The target is a DUF2059 domain-containing protein from Betaproteobacteria.

Target sequence: MKLKYLLVSCVALFACAQSMAAKPSDESAMKWLEIQGIGRNYPEKVQRSLEAVNKEDHERLLAMTPKAQKAQMKALISRYMKNMQEDLSRPELKKQWLDEEKRAVQKVFTQEEVDVTNRFFSSAQGENILKKIRSFQQHGGNLDDVLSQSDIEKMAEAFGDGAGKSALEKVEHFDKLSDEIIQKNMSQNYLNASDKYTPAFEEQAHGILCKGNKNLPKCAK

The starting design is a helical minibinder of 67 residues: MTKKEEIKKLANMLYRLADRTENPRKKRNIRESADKLLRLADQTDDEDELTDIIKAGIALLINYMFR

The site on the target is mostly helical. It combines hydrophobic residues, including I35, F121, I133, M155, F159 and L168, with charged ones such as E153, K165, E169, E172 and D175. The binder meets it mainly through helix 1, helix 3 and a short C-terminal loop. All structures and binding outcomes here come from computation rather than experiment.

## Mutant 1: L60T

Problem: What happens when L60T puts a smaller, more polar residue in binder helix 3?

Solution: The mutant is predicted to bind better and becomes the current lead. Leucine and threonine both rest against target L143, so the contacts do not explain the gain.

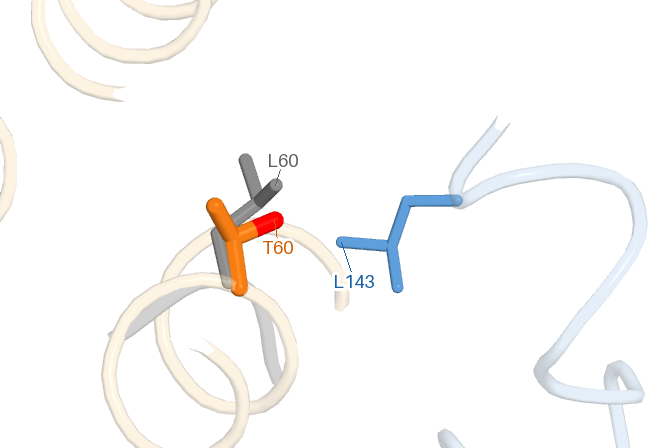
L60T beside target L143, with the old side chain gray, the new one orange and the target's residues blue. Each close-up shows one of several predicted models, with close polar atoms joined by dashes; only those that persist from model to model count as bonds in the text.

## Mutant 2: F66W

Problem: How does F66W, a larger aromatic in the binder's terminal loop, fare?

Solution: Predicted binding is about the same, and the lead stays. Tryptophan keeps target I35, Q36 and F121 but trades L130 and I133 for L168, apparently an even exchange.

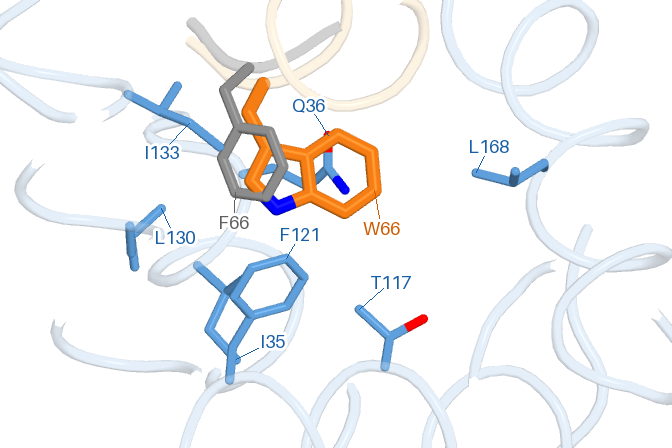
F66W among target I35, Q36, F121, L130, I133 and L168.

## Mutant 3: E6H

Problem: What follows when E6H removes a negative charge from helix 1?

Solution: This mutant is predicted to bind worse. Glutamate forms a salt bridge with target K165, which histidine only grazes, so the lost charge pair is the likely cost.

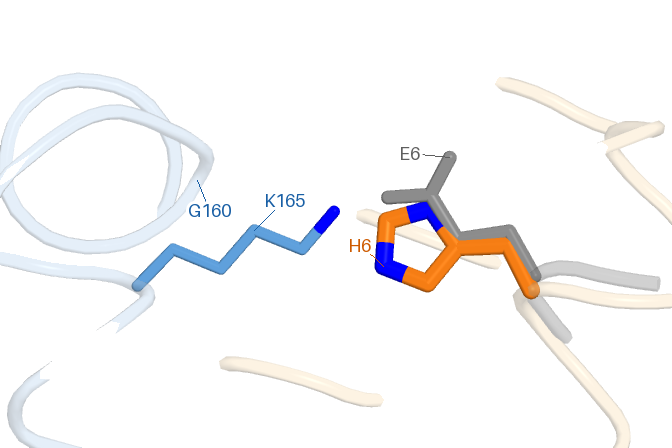
E6H near target G160 and K165.

## Mutant 4: R20L

Problem: What does R20L, a hydrophobic swap in helix 1, do?

Solution: It is predicted to bind far worse. Leucine leans on target K176 but gives up arginine's salt bridges to E172 and D175. New packing by binder L61 and I62 apparently cannot compensate.

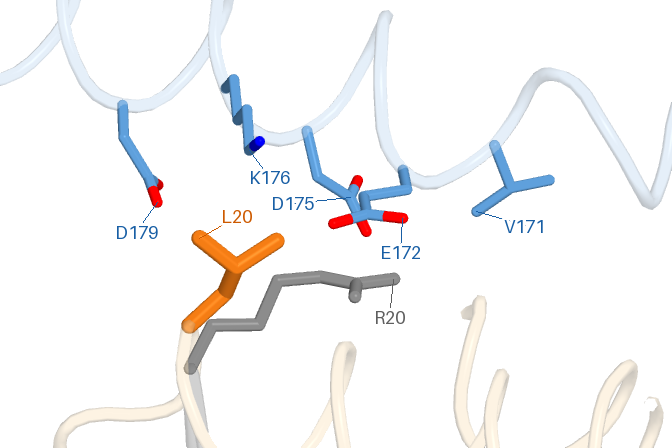
R20L with target E172, D175 and K176.

## Mutant 5: L17F

Problem: How does helix 1 respond to the extra bulk of L17F?

Solution: Worse binding is predicted. Either residue merely brushes target D175, so the effect may be indirect: binder M13 loses its contact with target L168, while binder L61 picks one up.

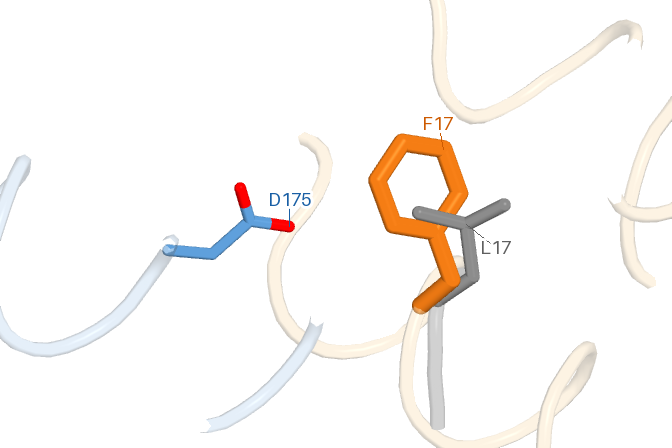
L17F near target D175.

## Mutant 6: K55I

Problem: What if K55I places a branched hydrophobic residue in helix 3?

Solution: The mutant is predicted to bind far worse. Lysine lies against target A156 and forms a salt bridge with E153. Isoleucine cannot pair charges, a plausible cause, though the mutant has no reliable modelled pose.

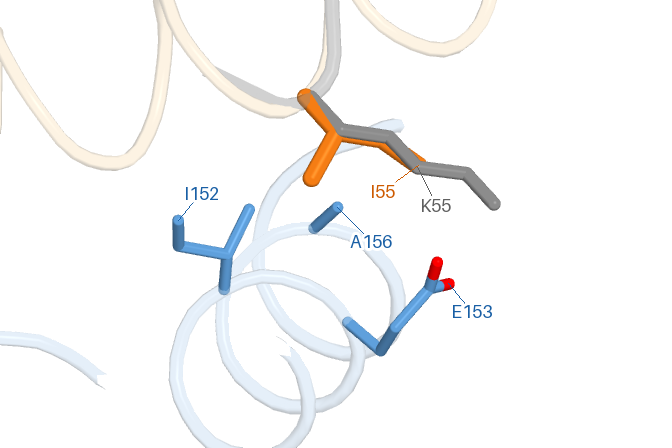
K55I laid onto the earlier design's pose, with target I152, E153 and A156.

## Mutant 7: M65E

Problem: What comes of M65E, an acid at the end of helix 3?

Solution: Predicted binding is far worse. Methionine contacts target V171, whereas the mutant cannot be placed with confidence. A charge probably suits this hydrophobic spot poorly, especially near target D175.

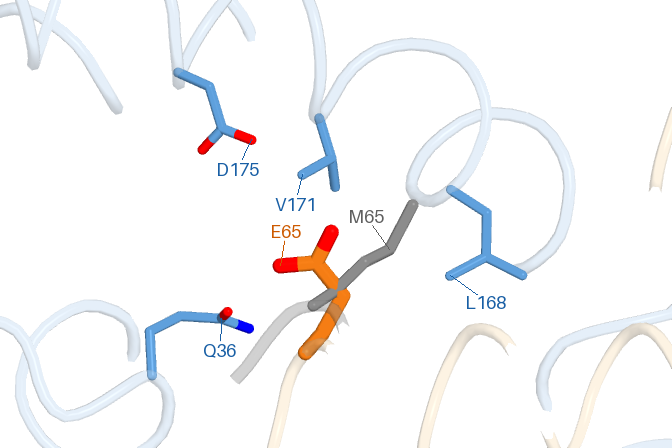
M65E laid onto the earlier design's pose, with target L168, V171 and D175.

## Mutant 8: R16P

Problem: How does R16P, a proline within helix 1, compare with the lead?

Solution: It is predicted to bind far worse. Arginine's salt bridge to target E172 disappears, and proline hardly reaches that residue. Lacking a backbone NH, proline may also distort the helix.

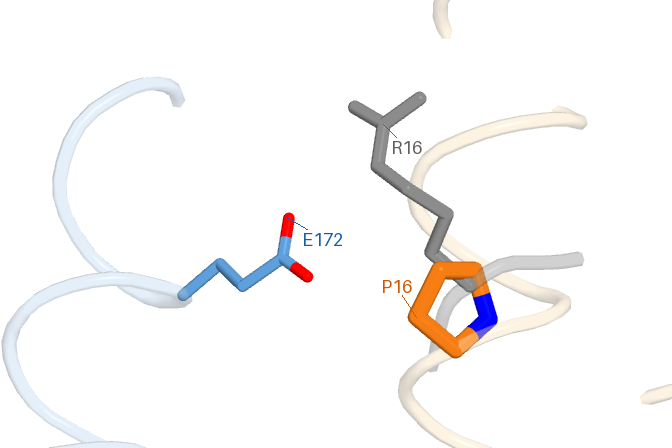
R16P beside target E172.

## Mutant 9: I62P

Problem: And what of I62P, in helix 3?

Solution: Far worse binding is again predicted. Isoleucine nestles among target M155, F159 and L168, while the mutant finds no dependable pose. Lost hydrophobic packing and a disturbed helix could both contribute.

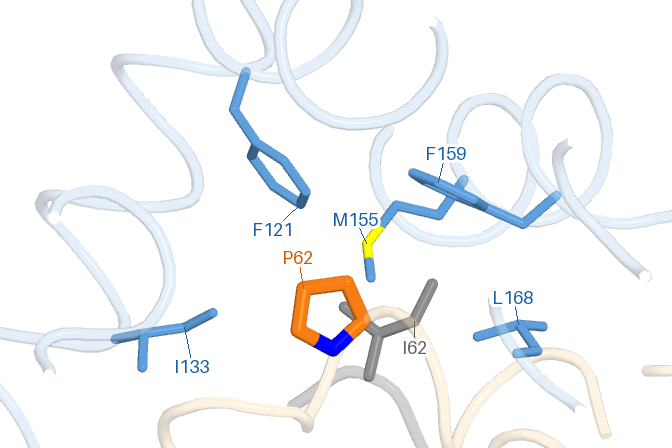
I62P with target F121, I133, M155, F159 and L168.

## Mutant 10: F66L

Problem: What happens when F66L removes the terminal loop's aromatic ring?

Solution: The mutant is predicted to bind better, so the current lead becomes L60T/F66L. Leucine keeps phenylalanine's contacts with target I35, Q36, F121, L130 and I133, and the backbone hydrogen bond to Q137. Binder R67 gains contact with target G37 and loses a hydrogen bond to S178, but F66W does that too. Leucine may simply fit more comfortably.

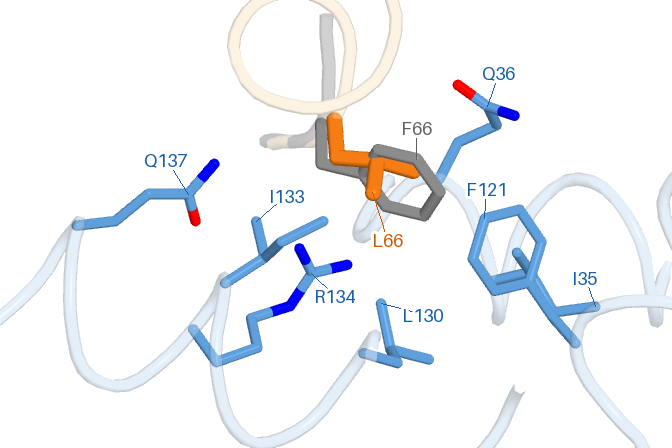
F66L among target I35, Q36, F121, L130, I133 and Q137.

## Mutant 11: A59W

Problem: What is the effect of A59W, a jump in size on helix 3?

Solution: This one is predicted to bind far worse. Alanine sits against target I152 and M155, probably leaving too little room for tryptophan, although the mutant's placement is uncertain.

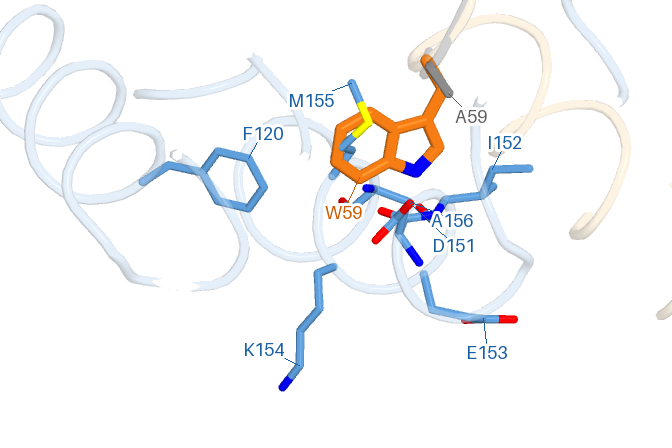
A59W laid onto the earlier design's pose, with target I152, M155 and A156.

## Mutant 12: M13I

Problem: Does M13I, one hydrophobic residue for another in helix 1, change anything?

Solution: Yes, predicted binding is far worse. Methionine reaches target L168 and E169, but isoleucine makes no consistent contact. The longer, flexible chain seems necessary to span the gap.

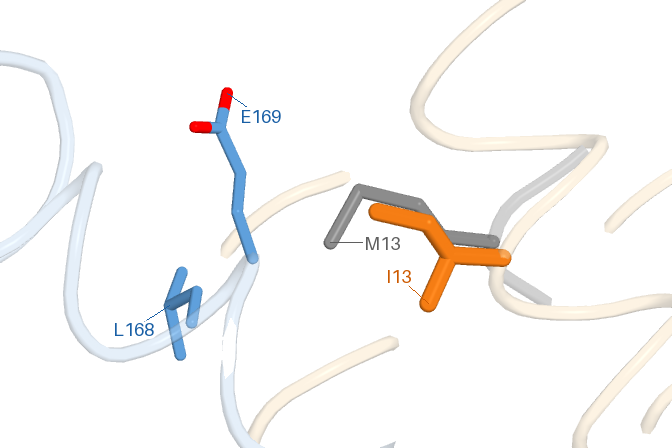
M13I near target L168 and E169.

## Mutant 13: L66P

Problem: How does proline fare in the terminal loop, as L66P?

Solution: The mutant is predicted to bind far worse. Proline only skims target Q36 and Q137, and abandoning leucine's hydrophobic contacts is the likely cause. Binder R20 also loses its salt bridge to target E172.

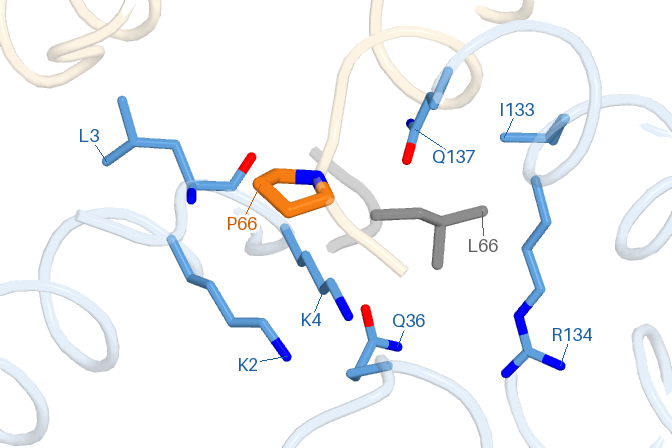
L66P with target Q36, I133, R134 and Q137.

## Mutant 14: K55I

Problem: What does K55I do now that the lead carries F66L?

Solution: It is still predicted to bind far worse. Isoleucine touches target I152 and A156, and binder D52 no longer sits near the like charge of target E153. Neither change appears to repay the lost salt bridge to E153.

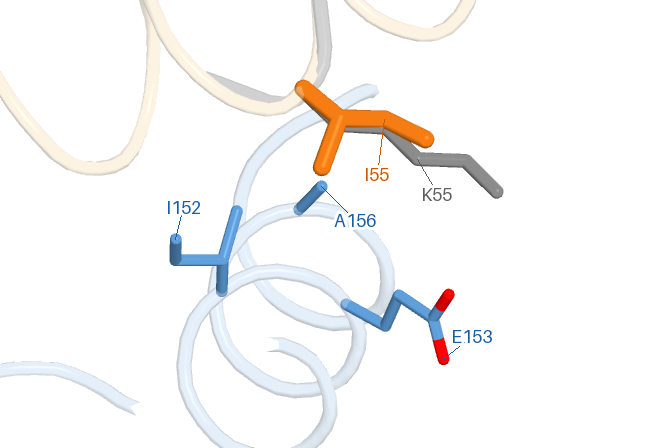
K55I with target I152, E153 and A156.

## Mutant 15: K55E

Problem: What if K55E reverses the charge at that position?

Solution: Here too the prediction is far worse binding, with no trustworthy pose. Glutamate would presumably repel target E153. Together with K55I, this suggests that the positive charge matters.

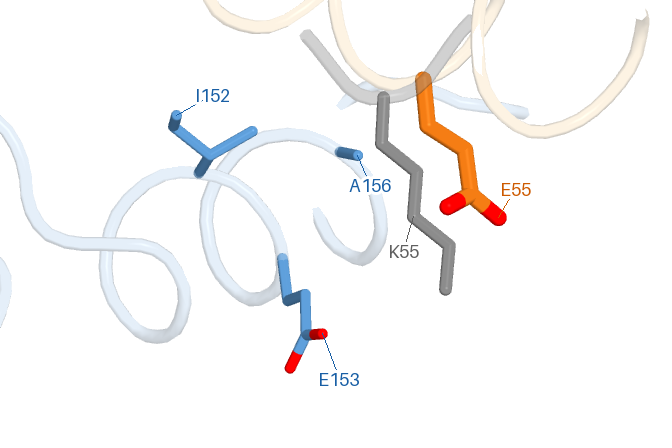
K55E with target I152, E153 and A156.

## Mutant 16: N63A

Problem: What results when N63A trims a polar side chain in helix 3?

Solution: Better binding is predicted, and N63A joins the current lead. Alanine gives up target F136 but retains I133, L143 and the backbone hydrogen bond to Q137. It may spare the cost of burying an amide among hydrophobic residues.

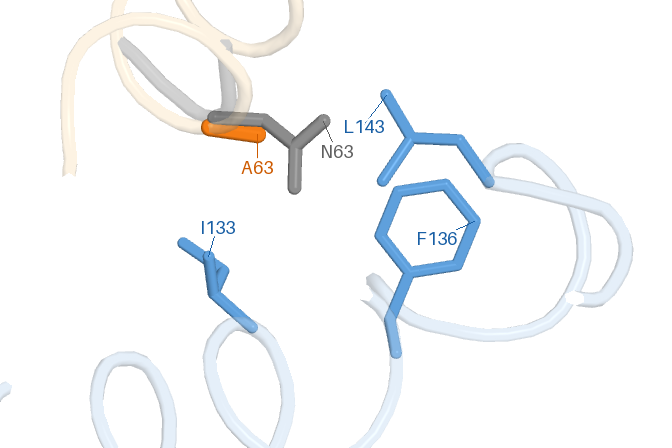
N63A among target I133, F136 and L143.

## Mutant 17: K9Y

Problem: How does K9Y, an aromatic in helix 1, compare?

Solution: It is predicted to bind about equally well, and the lead is unchanged. Tyrosine still lies against target E169, with a hydrogen bond replacing the salt bridge. That may be enough to hold even, although binder E6 loses its bridge to target K165.

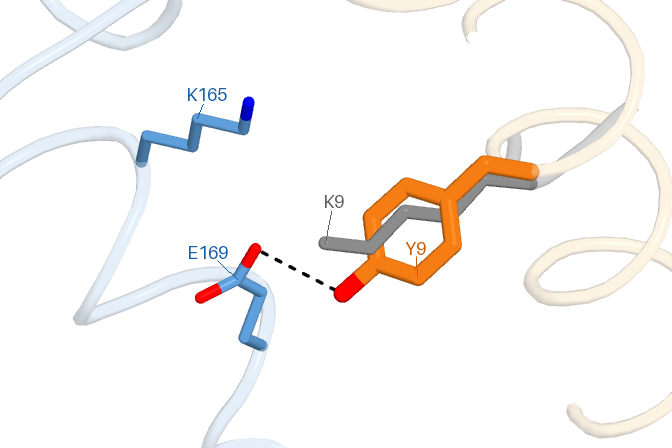
K9Y near target K165 and E169.

## What the target wants

The best design in the series is L60T/F66L/N63A, predicted to bind far better than the start.

Final sequence: MTKKEEIKKLANMLYRLADRTENPRKKRNIRESADKLLRLADQTDDEDELTDIIKAGIATLIAYMLR

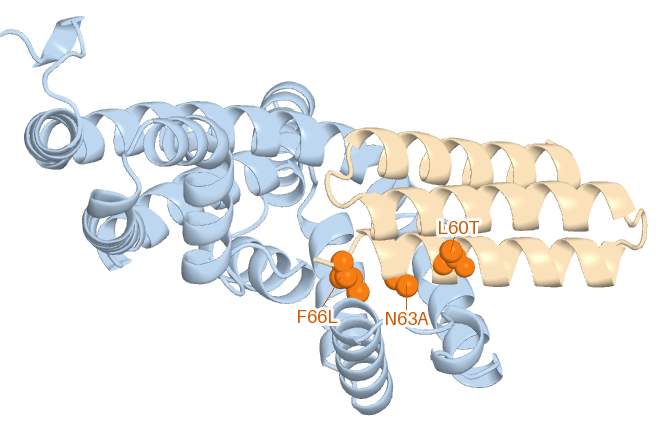
The final complex, with the target pale blue, the binder pale orange and the L60T/F66L/N63A side chains as orange spheres.

The predictions favor a closely fitted hydrophobic center. On the binder, that means a small residue at 59, isoleucine at 62, methionines at 13 and 65, and leucine ahead of an aromatic at 66. Smaller side chains also do well at 60 and 63, as threonine and alanine beside target L143.

Around that center, they favor complementary charges: binder R16 and R20 facing the acidic patch of target E172 and D175, binder K55 facing target E153, and binder E6 facing target K165. Binder position 9 accepts lysine or tyrosine. They weigh against removing those other charges, adding an acid at 65, crowding 59, enlarging 17, shortening the reach of 13, or placing proline at 16, 62 or 66.